Designing a minibinder against a thioredoxin-like protein from Aquificaceae

The binder covered a surface made mostly of loops, with a short helical stretch at one side. This patch of the target, a thioredoxin-like fold domain-containing protein from Aquificaceae, mixes hydrophobic side chains with serines and aspartates.

Target sequence: MVVELVESNFCPKCAAVKERVEKVAREMGVEVRLLDPIDDADRIVKLGILTSPAVVVNGKVKFAGVIPTEEKIRQAIEEELS

Starting binder, 70 residues: SRMEIIKALEKIIENMKNKEGKEAVKKILKDKKEGASKAKILYQVRYVLEVIDENKELLKELIKLIEKEN

Computed backbone of the complex, before any changes:
Amino acid sequence: MVVELVESNFCPKCAAVKERVEKVAREMGVEVRLLDPIDDADRIVKLGILTSPAVVVNGKVKFAGVIPTEEKIRQAIEEELS
Amino acid sequence: SRMEIIKALEKIIENMKNKEGKEAVKKILKDKKEGASKAKILYQVRYVLEVIDENKELLKELIKLIEKEN
């Protein structure tokens, strides 16, 4: 399982999402792949993502355009483990 | 038109002081010249508008041009 994070170094708010996602994913033993809004735009558009930041688990968009809490991120990953 | 979108992208590149923002818009220009979809280009430009505090009005005008493209 891989958590995909739509993020870039242009957005300070995206740093908070990245930090939380990486922390939770590490605790849960799941890999994080960073998607670049410019370089990976084809995949992002195919996922139906309209804004950044976005968190994708198991090919499903869990959060977009918000800064989720660590608890919500954990729940989103747990939903896809079962 | 495609030509209008390309010229608008070139103007934004010329007026972009942020190095990373300039590189991002150069990639968008390359993608547009290579025939990238309207959806891809629109997503990329809206991202730049959201996160870069430069050329906001030029970027908004560019979005309108892209939205009119068939």
């Amino acid at each position: 399982m891989v958590v995909e994070l739509v993020e870039s170094n242009f957005c300070p708010k995206c740093a908070a999402v990245k930090e939380r996602v990486e922390k939770v994913a590490r605790e849960m033993g799941v890999e994080v792949r960073l998607l670049d809004p410019i370089d990976d735009a084809d995949r992002i558009v195919k996922l139906g993502i309209l804004t950044s930041p976005a968190v994708v688990v198991n090919g499903k968009v869990k959060f977009a355009g918000v800064i989720p809490t660590e608890e919500k991120i954990r729940q989103a990953i747990e939903e896809e483990l079962s | 038109s495609r030509m209008e979108i390309i010229k608008a992208l070139e103007k934004i590149i010329e007026n972009m002081k942020n190095k990373e923002g300039k590189e991002a818009v150069k990639k968008i220009l390359k993608d547009k010249k290579e025939g990238a979809s309207k959806a891809k280009i629109l997503y990329q430009v809206r991202y730049v508008l959201e996160v870069i505090d430069e050329n906001k009005e030029l970027l908004k005008e560019l979005i309108k041009l892209i939205e009119k493209e068939n």

The target's loops presented Ser8, Phe10, Pro37, Ile38, Asp39 and Ile49 through Ser52, while its helix supplied Ala41, Asp42, Ile44 and Val45. The binder met this surface with its second and third helices. All structures and outcomes described here were computed, not measured. Each round introduced mutations into the running best binder and was judged against it.

1. N18D and Y43R gave a far poorer predicted binder than the starting design. Binder Asn18, in a loop, had no stable contact, whereas Tyr43 on the third helix had rested against target Pro37, Ile44, Val45 and Leu50. The variant could not be placed reliably. A charge in that hydrophobic patch is a plausible cause, although the mutations were not tested separately.

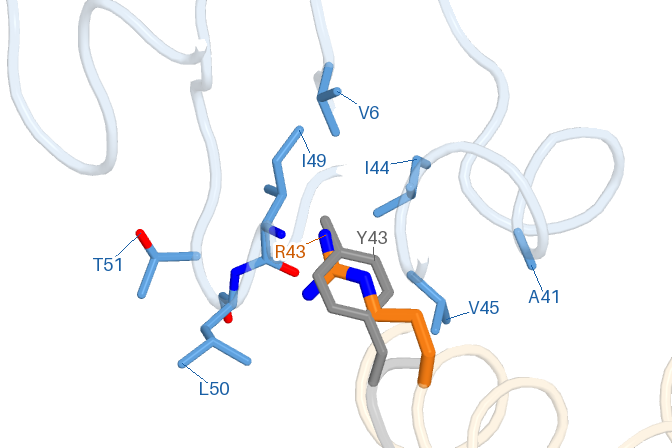
Y43R is shown with target Ala41, Ile44, Val45 and Leu50, with the old side chain gray, the new one orange and target residues blue. The close-ups each come from a single predicted structure, whose polar contacts are dashed; the description keeps to bonds found in a majority of the models.

2. K40T and E50R, both on the third helix, were computed to be favorable, and the variant became the running best. Binder Thr40 still touched target Ala41 and Asp42, replacing lysine's salt bridge to Asp42 with a hydrogen bond. Arg50 grazed target Ser8 and Phe10, where glutamate had made no lasting contact. Binder Tyr43 also gained target Ala41, while Lys27 lost its salt bridge to target Asp39. These mixed changes do not clearly explain the gain.

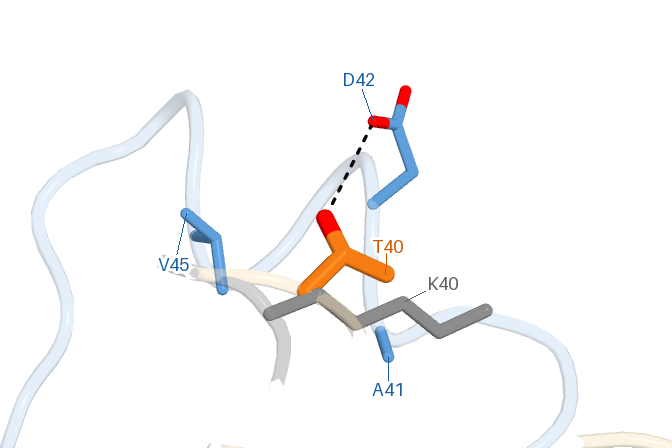
K40T is shown with target Ala41, Asp42 and Val45.

3. A24M and Y47F were predicted to stabilize the complex and were carried forward. On the binder's second helix, Ala24 had touched only target Ile38, but the longer methionine reached Phe10 too. On the third, Phe47 kept tyrosine's contacts with target Pro37 and Ile38 and added Ser8. Binder Glu20 and Tyr43 picked up target Phe10 and Leu50, respectively. Broader nonpolar coverage probably helped.

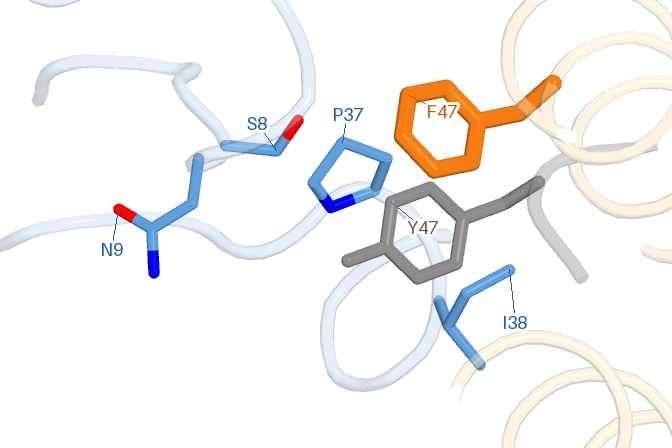
Y47F is shown with target Ser8, Pro37 and Ile38.

4. E20R and R50G left predicted affinity about the same and were not kept. Binder position 20 lost target Phe10, and glycine gave up the hydrogen bond that Arg50 by now made to target Ser52. Binder Met24 and Val51 also let go of target Phe10, and Tyr43 of target Leu50. The contacts do not explain why these losses cost so little.

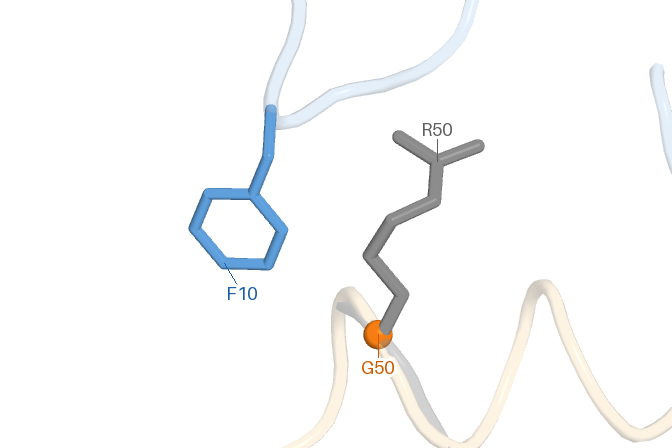
R50G is shown near target Phe10, with the old binder superimposed on the new pose.

5. V48I and I52L were computed to be roughly neutral, so the running best stood. At binder position 48, on the third helix, either side chain merely brushed target Ile38. In the following loop, Leu52 met target Phe10 more fully than isoleucine had, with no evident benefit to the pair.

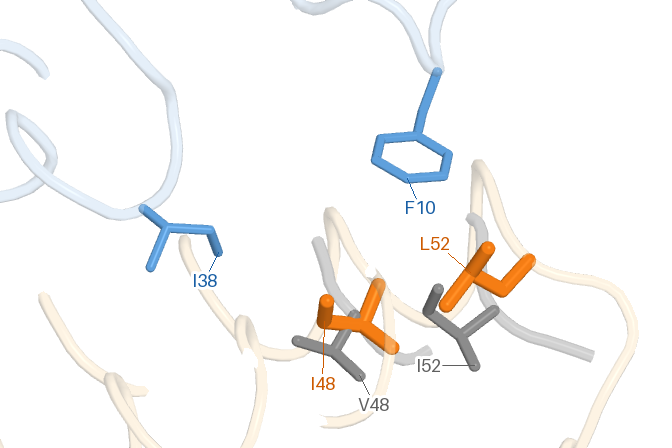
I52L and V48I are shown with target Phe10 and Ile38.

6. K27F and Q44F were expected to reduce affinity sharply. In the running best, Lys27 on the second helix lay against target Ile38 and again formed a salt bridge with Asp39. Binder Gln44, on the third, touched target Ile38 and Ala41 and hydrogen-bonded to the Ile38 backbone. Phenylalanine can make neither polar interaction, which may be why no dependable pose emerged.

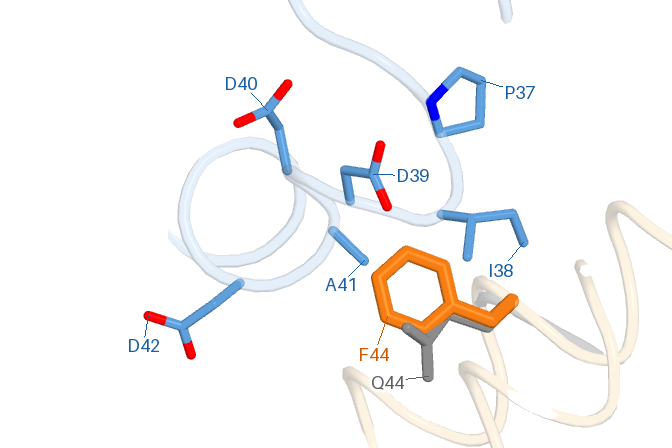
Q44F is overlaid on the earlier design's pose, beside target Ile38, Asp39 and Ala41.

7. M24L and T40N made a much poorer predicted binder, whose placement was uncertain. Binder Met24 had spanned target Phe10 and Ile38, and Thr40 at this stage touched only target Ala41. Branched leucine may lack methionine's reach, or the more polar asparagine may suit its neighbor poorly, but the old contacts hardly explain so large a loss.

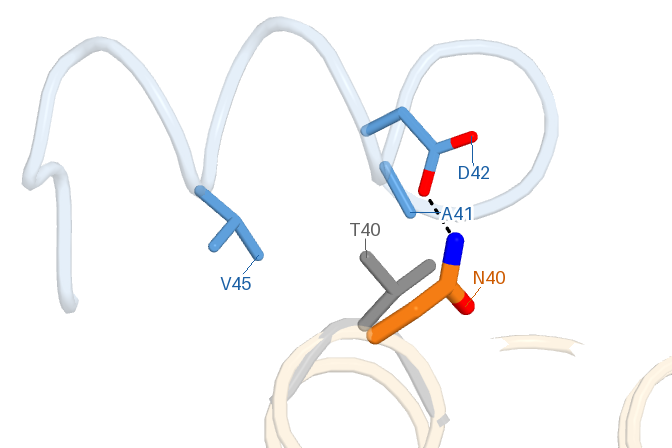
T40N is shown with target Ala41, Asp42 and Val45.

8. Together, T40R, Y43I and F47L were predicted to destabilize the complex severely, and no convincing arrangement was found. Binder Tyr43 had covered target Pro37, Ala41, Ile44, Val45 and Leu50, while Phe47 had covered target Ser8, Pro37 and Ile38. Smaller aliphatic groups probably could not replace these broad rings, and arginine may have crowded the spot where Thr40 met target Ala41.

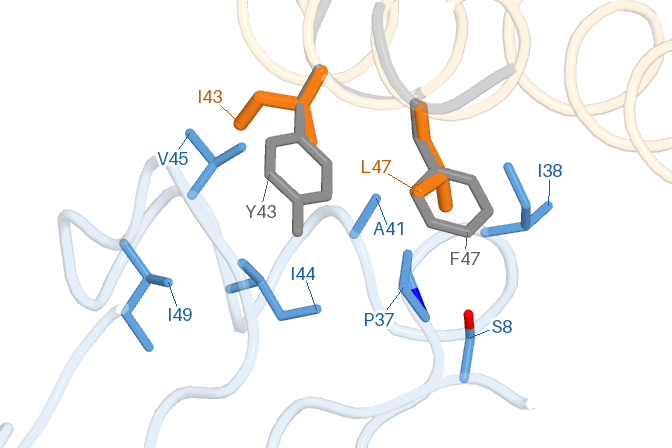
Y43I and F47L are overlaid on the earlier design's pose, with target Ser8, Pro37, Ile38, Ile44 and Val45.

9. A36G, T40A and Y43W were expected to enhance affinity, and all three entered the running best. Binder Trp43 retained tyrosine's partners, extended to target Ile49 and Thr51, and hydrogen-bonded to the target's Pro37 backbone. Ala40 kept threonine's contact with target Ala41, binder Ala39 newly met target Val45, and loop position 36 remained without a steady partner. The larger indole, with its NH donor, is an attractive explanation, though the other mutations may have contributed.

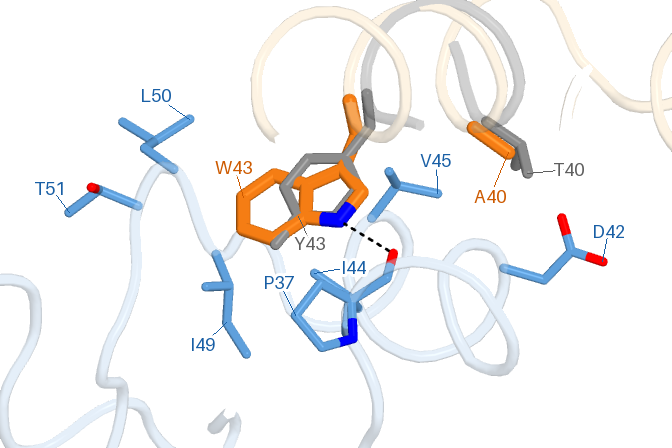
Y43W and T40A are shown with target Pro37, Ile44, Val45, Ile49, Leu50 and Thr51.

10. M24E, A40K and F47A were computed to be highly unfavorable, with no trustworthy pose. Charged residues replaced binder Met24, which had lain against target Phe10 and Ile38, and Ala40, beside target Ala41. Alanine also removed the ring covering target Ser8, Pro37 and Ile38. Any of these could have disrupted the nonpolar fit.

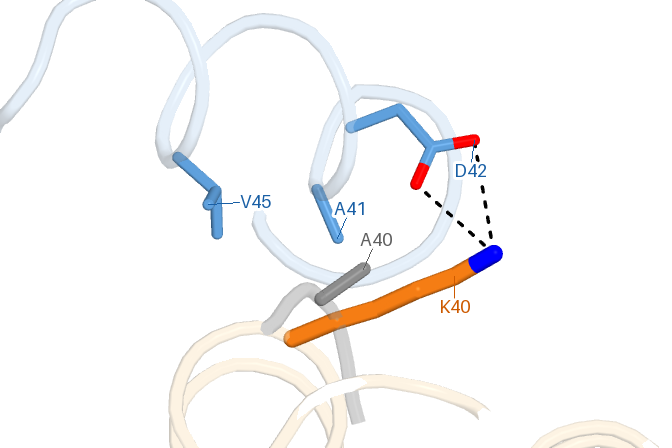
A40K is shown with target Ala41, Asp42 and Val45.

11. Q44R and F47Y produced a far poorer predicted binder. Arg44 preserved glutamine's contacts, including the bond to the target's Ile38 backbone, and Tyr47 kept phenylalanine's while adding a hydrogen bond to target Ser8. However, binder Ile28 lost its packing against target Ile38, as did Trp43 against target Pro37. The larger side chains may have disturbed their neighbors at a cost the extra bond could not repay.

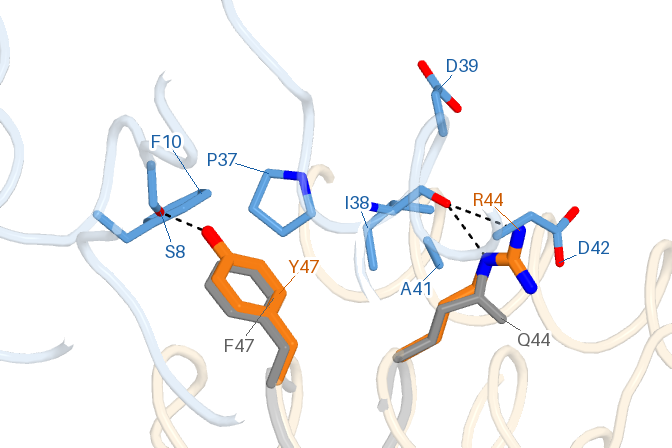
F47Y and Q44R are shown with target Ser8, Pro37, Ile38 and Ala41.

12. With K27M and A40D, affinity was expected to fall steeply, and the binder's position was unresolved. Methionine might have mimicked Lys27's packing against target Ile38, but not its salt bridge to target Asp39. Replacing Ala40, next to target Ala41, put a carboxylate near target Asp42. Both mutations made the binder more negative, probably a poor match for these acidic residues.

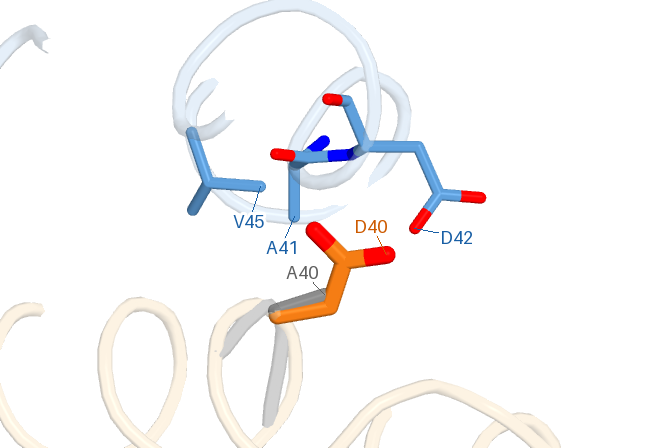
A40D is overlaid on the earlier design's pose, with target Ala41, Asp42 and Val45.

13. E20Y, A40F and Q44L were predicted to destabilize the complex greatly, leaving its geometry in doubt. Binder Glu20, on the second helix, had touched target Phe10, and Ala40 had sat against target Ala41, where a ring may not fit. Leucine could not reproduce Gln44's hydrogen bond to the target's Ile38 backbone. Added hydrophobic bulk seemed no substitute for matching shape and polarity.

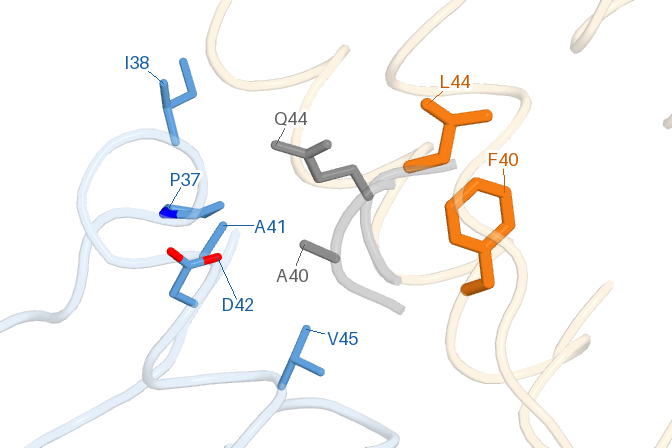
Q44L and A40F are shown with target Ile38, Ala41, Asp42 and Val45.

14. The third-helix pair A39E and Q44E was computed to be strongly unfavorable. Glu39 still touched target Val45, and Glu44 still touched target Ile38 and Ala41, but the backbone hydrogen bond disappeared and binder Phe47 lost target Ile38. Glutamate has glutamine's shape without its donor, which suggests that the bond mattered, although the added negative charges could also be responsible.

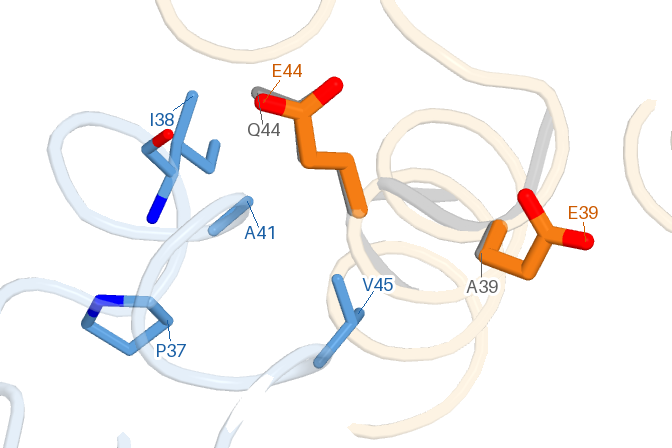
Q44E and A39E are shown with target Pro37, Ile38, Ala41 and Val45.

15. D31E and F47D were expected to reduce affinity greatly, and the variant had no reliable placement. Binder Asp31, on the second helix, had only skimmed target Ile38, and its replacement was conservative. The likelier cause was exchanging Phe47's ring, over target Ser8, Pro37 and Ile38, for a small charged group that is costly to bury.

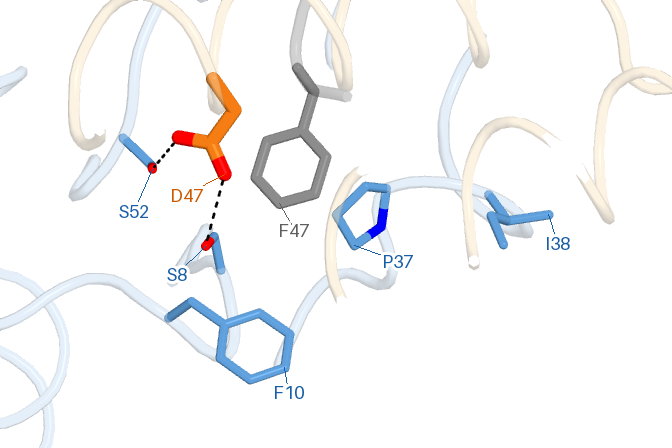
F47D is shown with target Ser8, Phe10, Pro37 and Ile38.

16. M24A and W43Y, which restored two starting residues, gave a much poorer predicted binder. Ala24 held target Ile38 but lost Phe10. Tyr43 lost target Ala41, Ile49 and Thr51 and the bond to the Pro37 backbone, and binder Arg50 lost its bond to target Ser52. New contacts from binder Phe47 and Ile52 to target Phe10 apparently did not compensate.

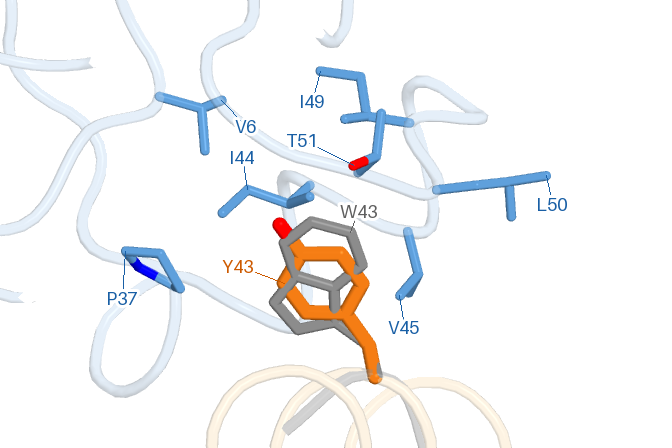
W43Y is shown with target Pro37, Ile44, Val45, Ile49, Leu50 and Thr51.

The overall best design came from round 9 and was a far better predicted binder than the start, with a confidently modelled interface. It carried A24M, A36G, K40A, Y43W, Y47F and E50R.

Final sequence: SRMEIIKALEKIIENMKNKEGKEMVKKILKDKKEGGSKAAILWQVRFVLRVIDENKELLKELIKLIEKEN

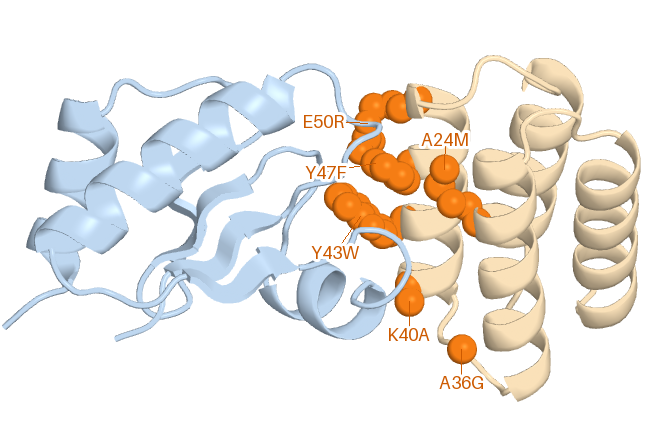
The whole final complex is shown with the target pale blue, the binder pale orange and side chains that differ from the start as orange spheres.

For this target, the predictions favor two aromatic anchors on the binder: tryptophan at 43, covering the hydrophobic patch around target Ile44 and Leu50 while bonding to the Pro37 backbone, and phenylalanine at 47, over target Pro37 and Ile38. Around them, they favor glutamine at 44 to bond to the target's Ile38 backbone, methionine at 24 to span target Phe10 and Ile38, lysine at 27 opposite target Asp39, and a small, uncharged residue at 40. Binder positions 20, 48, 50 and 52 appeared more tolerant. Because mutations always came in groups, each preference is an inference. The predictions argue against shrinking or charging the anchors, removing the donor at 44, putting bulk at 40 or 44, and adding negative charge near the target's aspartates.